The target was a transcription elongation factor GreA/GreB C-terminal domain-containing protein from an unclassified Bacteriovorax.

Target sequence: MDKSLIIDKIVQGIDTEVTMAGDEATKGALLSEKDMYEEISLDDKSGKVQIGSVVRLNYNGKINTYFLAPSGMGNIMKVGNEAVVVISVFSTLGDAILQSEKGDEVVIDMRGQERKYLVEEII

Starting minibinder sequence: QKNNISSNEKLMEKIKIIKKIARKFLEEAIEEGDFDEEEYDEFLKFAFPRKIIIKAIKMYLLLIQ

Computed backbone of the complex, before any changes:
Amino acid sequence: MDKSLIIDKIVQGIDTEVTMAGDEATKGALLSEKDMYEEISLDDKSGKVQIGSVVRLNYNGKINTYFLAPSGMGNIMKVGNEAVVVISVFSTLGDAILQSEKGDEVVIDMRGQERKYLVEEII
Amino acid sequence: QKNNISSNEKLMEKIKIIKKIARKFLEEAIEEGDFDEEEYDEFLKFAFPRKIIIKAIKMYLLLIQ
Repeated sequence: MDKSLIIDKIVQGIDTEVTMAGDEATKGALLSEKDMYEEISLDDKSGKVQIGSVVRLNYNGKINTYFLAPSGMGNIMKVGNEAVVVISVFSTLGDAILQSEKGDEVVIDMRGQERKYLVEEII
Repeated sequence: QKNNISSNEKLMEKIKIIKKIARKFLEEAIEEGDFDEEEYDEFLKFAFPRKIIIKAIKMYLLLIQ
């Protein structure tokens, strides 16, 4: 998985937003967001889910691939032959998987209903 | 320094502050009727409203000046 490709695509979108911004405060915030993506360490060897991790989660026997981003929109990117969901670290699932390890079971509550995700792989 | 803070740890410290600000703004937006809390529960599983993230980053930048 080429994580730099994911970041490059997101940064291209932010760069477009910068050109369309109508005020300096918004441009500044967008450039700060861009800096966050450029600050992501692609060489994390902790074995824990961090911002910038690609994580494979198993939910009810189905494995989906997620990129944990500082401002993800839940959109899907095609990276090679693989669909990757860009999730926000501010989201329920994104926050819940942060610092988890391979083999961990992560539980989130959805209006009184539990969802259990198994961390299958961290890239 | 004594603290061997990686770039990811510095990013996480920044994100913790922005997240607190963003959640406060989200609560305000829900109270004002800008967001349907029930529909946004599904959205908030994977995402967070972009204009609230941008607003929170603006506030963060003001606080660190």

All structures and binding effects described here were predicted rather than measured.

## Step 1: Helix 3

The calculation was indifferent to R50W/I54V/K58F, and the starting design remained the parent sequence. Binder R50 had formed salt bridges with target E17 and E33, whereas W50 lay against E33, M36 and S71 and hydrogen-bonded to the A29 backbone. V54 touched target A29, and F58 gave up the lysine's contacts with target A25 and T26. New packing may have offset the lost polar interactions.

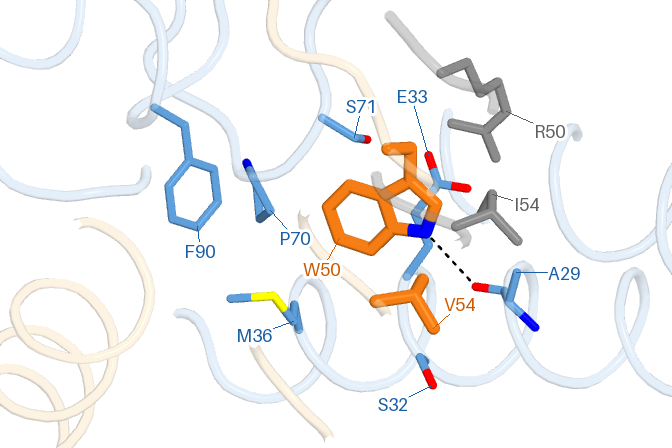
R50W and I54V near target A29, E33, M36 and S71, with old side chains gray, new ones orange and target residues blue. These views use one predicted model apiece and draw its polar contacts as dashes; only those that persist from model to model count as bonds in the text.

## Step 2: The amino terminus

N4G/N8K was neither favored nor disfavored and was set aside. Binder position 4 had no lasting target contact in either form. K8 exchanged the asparagine's hydrogen bond to the target S41 backbone for a salt bridge with D44 and packing on Q50, apparently an even trade.

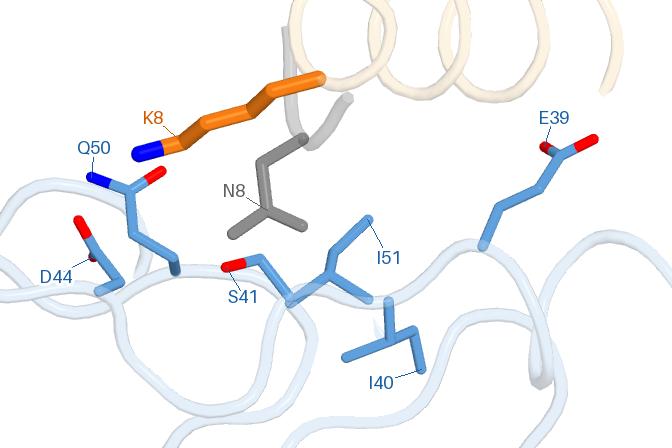
N8K beside target S41, D44 and Q50.

## Step 3: Positions 11, 47 and 58

The calculation disfavored L11F/A47G/K58H. Binder F11 still met target M36 and I51 but touched E39 instead of I40. G47 lost the alanine's packing on target M73, and H58 kept target A25 without the hydrogen bond to T26. The salt bridge from binder K14 to target E39 also disappeared, so several losses could have contributed.

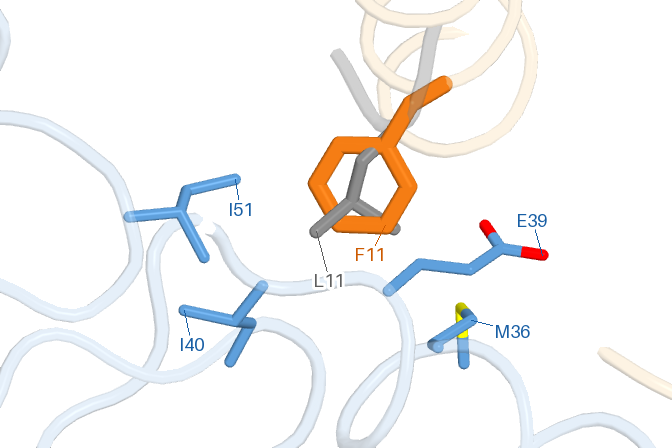
L11F among target M36, E39, I40 and I51.

## Step 4: Positions 8, 44 and 50

N8H/L44I/R50K left the prediction essentially unchanged and was not retained. Binder H8 rested on target S41 and Q50, and I44 preserved the main-chain hydrogen bond to target T92. K50 maintained both salt bridges to target E17 and E33, suggesting that either basic side chain could serve this acidic pair.

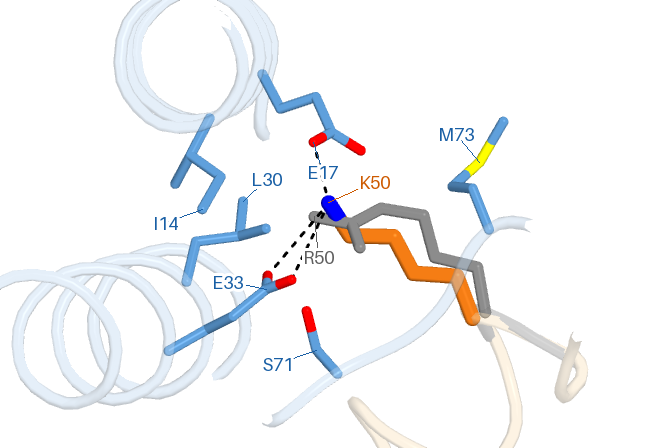
R50K with target E17, E33 and M73.

## Step 5: Positions 41, 47 and 53

D41E/A47D/I53L was favored by the calculation and became the parent sequence. Binder E41 kept the salt bridge to target R111 and, one methylene longer, added a hydrogen bond to its backbone and packing on M110. D47 contacted target G74 as well as M73, while L53 occupied the isoleucine's place against target S71 and F90. The added contacts plausibly helped, although no mutation was tested alone.

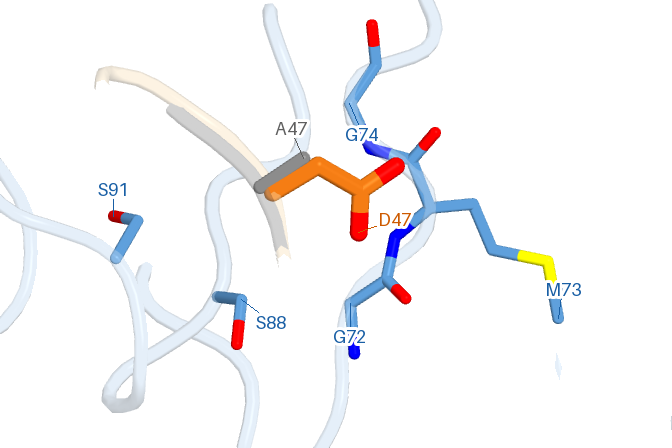
A47D beside target G72, M73 and G74.

## Step 6: Positions 44, 57 and 58

L44F/I57V/K58Q was disfavored relative to the new parent sequence. Binder F44 retained only one of two hydrogen bonds between its backbone and target T92. The shorter V57 reached target A29 but no longer M36, and Q58 kept the hydrogen bond to target T26 while packing only on A25. Thinner coverage of this target helix was one possible cause.

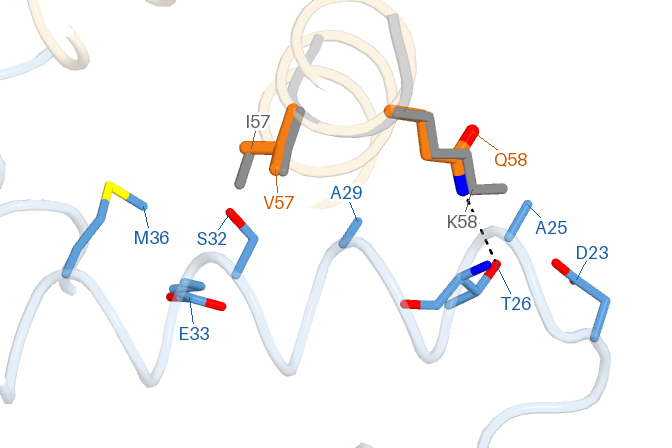
K58Q and I57V along target A25, T26, A29 and M36.

## Step 7: Positions 42 and 50

The calculation strongly disfavored E42L/R50M. Binder E42 had only grazed target R115, and L42 found no stable partner. M50 touched target G72 but could not form the salt bridges to E17 and E33. Tryptophan had also lacked them in step 1 without a net penalty, so the cost may have come from removing the charge without comparable packing in return.

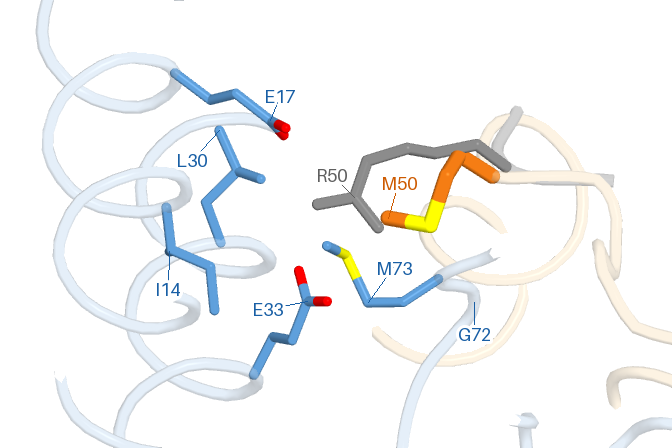
R50M near target E17, E33 and G72.

## Step 8: Positions 23 and 45

R23W/K45L made no appreciable difference to the prediction and was not carried forward. Binder W23 replaced a salt bridge to target D95 with packing on that residue and a hydrogen bond to the F90 backbone. L45 kept the main-chain bonds to target S91 and L93, added L93 to its packing on I108 and M110, and removed a positive charge near R115. A gain at one site could have masked a loss at the other.

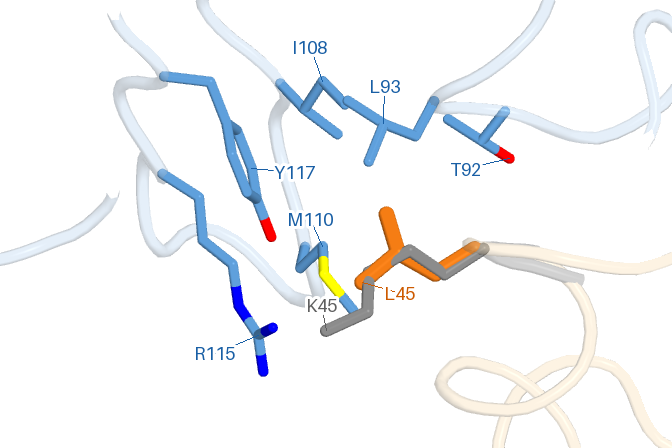
K45L among target L93, I108, M110 and R115.

## Step 9: Positions 38, 44 and 61

E38S/L44I/L61F was heavily disfavored by the calculation. Binder S38 lost a backbone hydrogen bond to target R111, and I44 lost both bonds to target T92, while F61 met target S32 as leucine had. Because I44 had stayed bonded to T92 in step 4, the disruption probably depended on the combination.

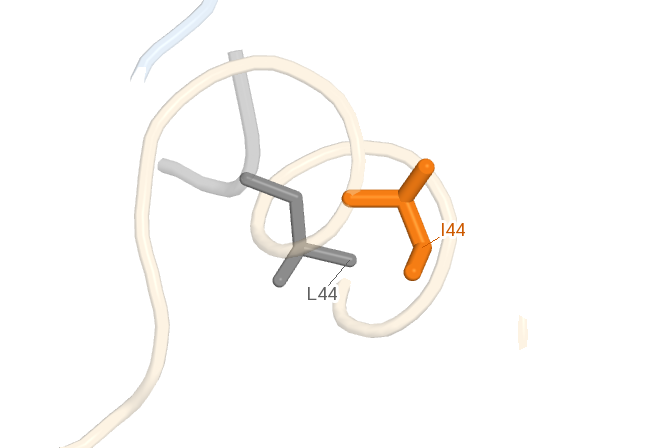
L44I, with the old binder superimposed on the new pose and no target residue near enough to draw.

## Step 10: Positions 8 and 44

The calculation also disfavored N8T/L44A. Binder T8 scarcely reached target S41, and A44 kept just one hydrogen bond to target T92. Binder E41 lost its packing on target M110 and its salt bridge to R111, although binder E42 took up the latter. The smaller side chain at 44 may have let helix 2 settle differently.

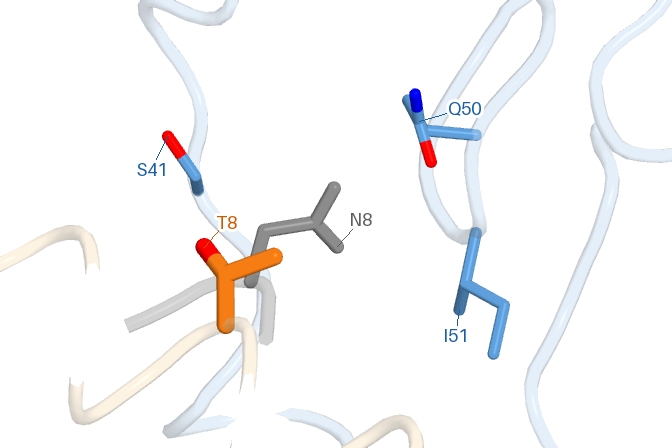
N8T near target S41, Q50 and I51.

## Step 11: Positions 2 and 45

K2F/K45L was favored by the calculation and was adopted as the parent sequence. Neither residue at binder position 2 engaged the target consistently. L45 preserved the backbone bonds to target S91 and L93 and packed on L93 and M110, though no longer on I108. Leucine probably suited this hydrophobic patch better than a lysine near target R115. However, the same mutation had brought no net gain alongside R23W, and an indirect contribution from F2 could not be excluded.

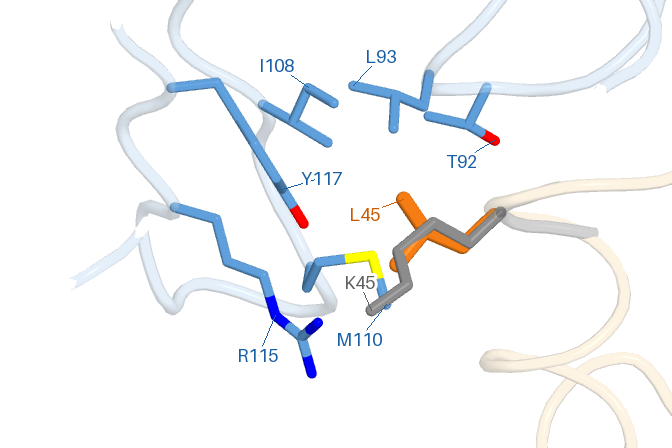
K45L beside target L93, I108, M110 and R115.

## Step 12: Positions 19 and 48

Against this parent sequence, K19V/F48M was strongly disfavored. Binder K19 had packed on target F90, hydrogen-bonded to the V89 backbone and formed a salt bridge with D95; valine retained only the packing. M48 lost the aromatic contact that binder F48 had made with target F90. Both mutations thus removed interactions around the same target loop, a likely source of the penalty.

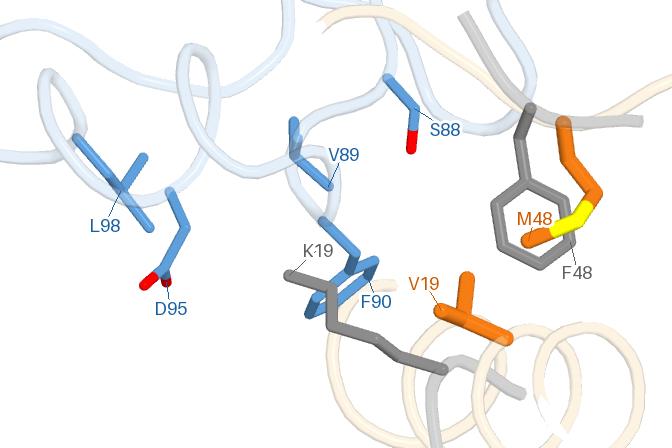
K19V and F48M around target V89, F90 and D95.

## Step 13: Positions 44 and 48

The calculation disfavored L44I/F48L. Binder I44 held one of the two hydrogen bonds to target T92, and L48 still touched target F90, while binder I57 lost contact with target M36. These modest changes explained the result only partly, though leucine may have been an inadequate substitute for an aromatic ring against F90.

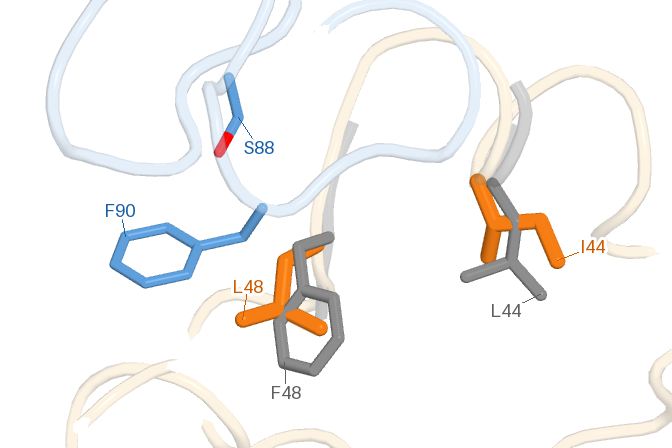
L44I and F48L near target S88 and F90.

## Step 14: Positions 18 and 45

I18R/L45N was disfavored as well. Binder R18 kept contact with target F90, reached M36 and hydrogen-bonded to S32, but brought a charge into largely nonpolar surroundings. N45 maintained the backbone bonds and its contact with target M110 while losing the packing on L93. Either polar replacement could have been costly, since polar groups must shed water to enter a hydrophobic interface.

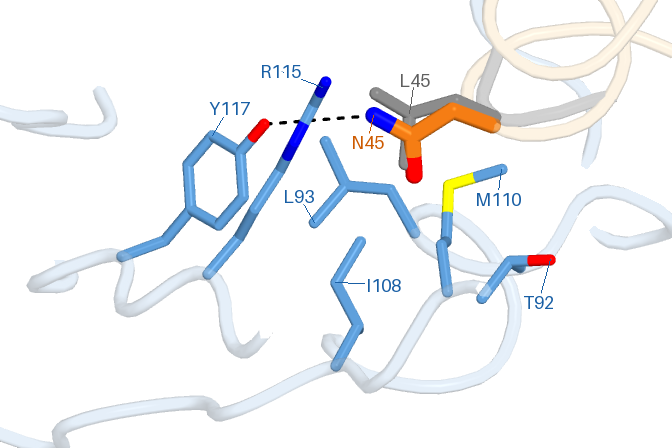
L45N near target L93, I108 and M110.

## Step 15: Positions 19 and 48

K19Y/F48L was disfavored by the calculation. Binder Y19 packed on target S88 and F90 and hydrogen-bonded to S88, but gave up the bonds to V89 and D95. L48 made no persistent contact. Binder M12 and K16 gained contact with target F90 as binder I18 lost it, which suggested a shift of helix 1, and the main-chain bond between binder L44 and target T92 was lost.

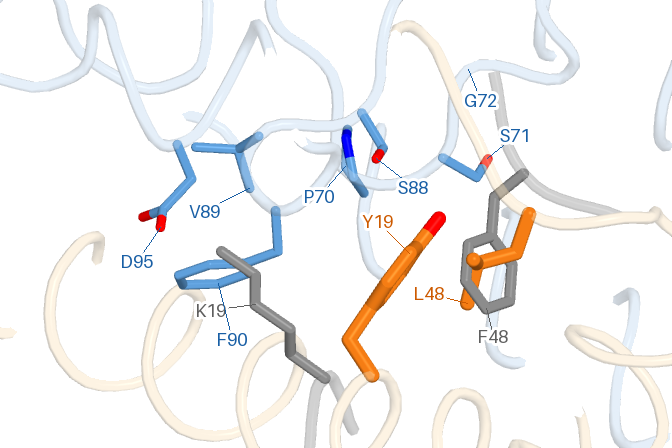
K19Y and F48L around target S88, V89, F90 and D95.

## Step 16: Positions 12, 27 and 44

The calculation drew no real distinction between M12L/E27K/L44M and the parent sequence, which was kept. Binder L12 packed on target I51 and L98 as methionine had, and position 27 remained without a regular target partner. M44 preserved both hydrogen bonds to target T92, consistent with a conservative exchange.

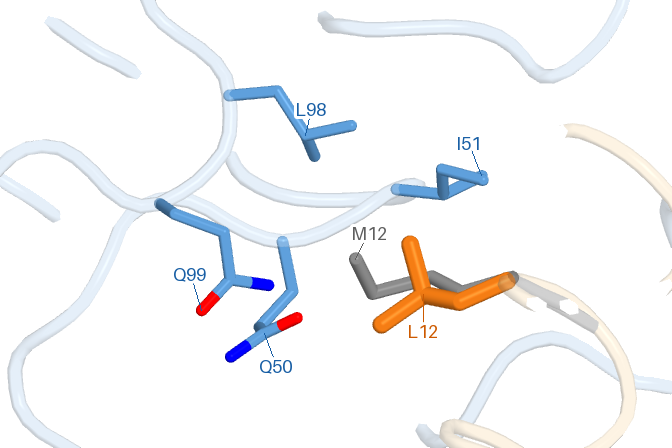
M12L against target I51 and L98.

## Step 17: Positions 41 and 42

E41V/E42Q was effectively neutral in the calculation and was not adopted. Binder V41 reproduced the glutamate's packing on target M110 and R111, while Q42 lost a salt bridge to target R115. Neither acidic group therefore appeared essential in this background, where E41 had contributed packing rather than an ion pair.

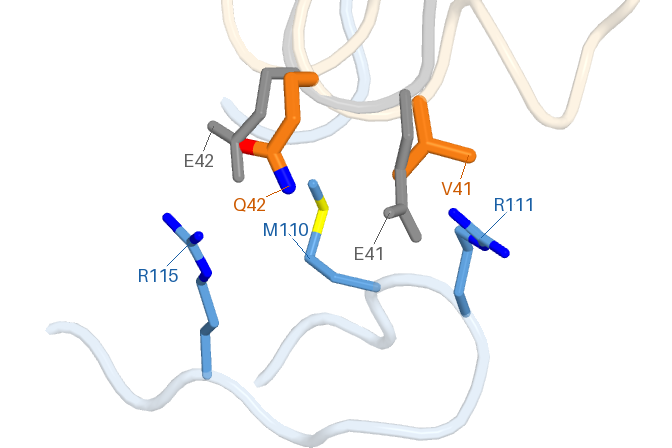
E41V and E42Q near target M110, R111 and R115.

## The resulting design and the target's preferences

The best design came from step 11 and carried K2F/D41E/K45L/A47D/I53L. The calculation favored it over the starting design and predicted its interface with confidence.

Final sequence: QFNNISSNEKLMEKIKIIKKIARKFLEEAIEEGDFDEEEYEEFLLFDFPRKILIKAIKMYLLLIQ

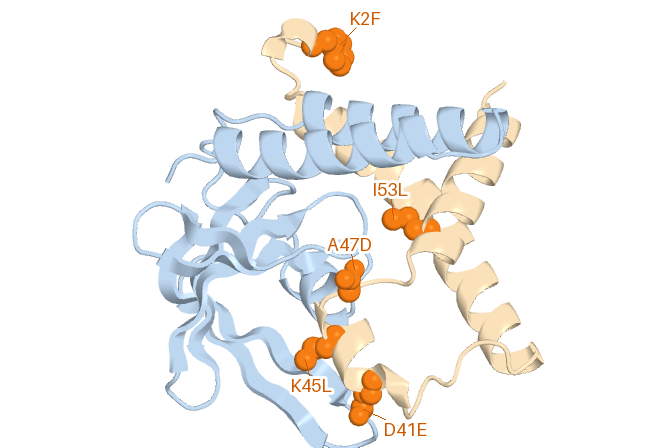
The whole final complex, with the target pale blue, the binder pale orange and side chains that differ from the start shown as orange spheres.

The predictions favored a binder that surrounded target F90 with nonpolar side chains, supplied by binder I15, I18, F48 and L53. Phenylalanine at 48 and lysine at 19, the latter reaching target D95, appeared worth keeping: every variant replacing them was disfavored, although neither was changed alone. Binder L11 and a methionine or leucine at 12 covered target I51, while I57 met target A29 and M36.

Binder residues 44 to 46 anchored the interface through backbone hydrogen bonds to target S88 and S91 to L93. Leucine or methionine best preserved these bonds at 44, leucine appeared to suit the hydrophobic patch at 45, and F46, never varied, packed on target Y66, I87 and L93. Position 50 accepted arginine or lysine opposite target E17 and E33, or tryptophan with compensating packing. Positions 8, 41 and 42 tolerated some variation.

With the caution that mutations were always tested in combination, the predictions argued against polar replacements at binder positions 18 and 45, smaller side chains at 47 and 57, methionine at 50, and changes that loosened the backbone bonding to target T92.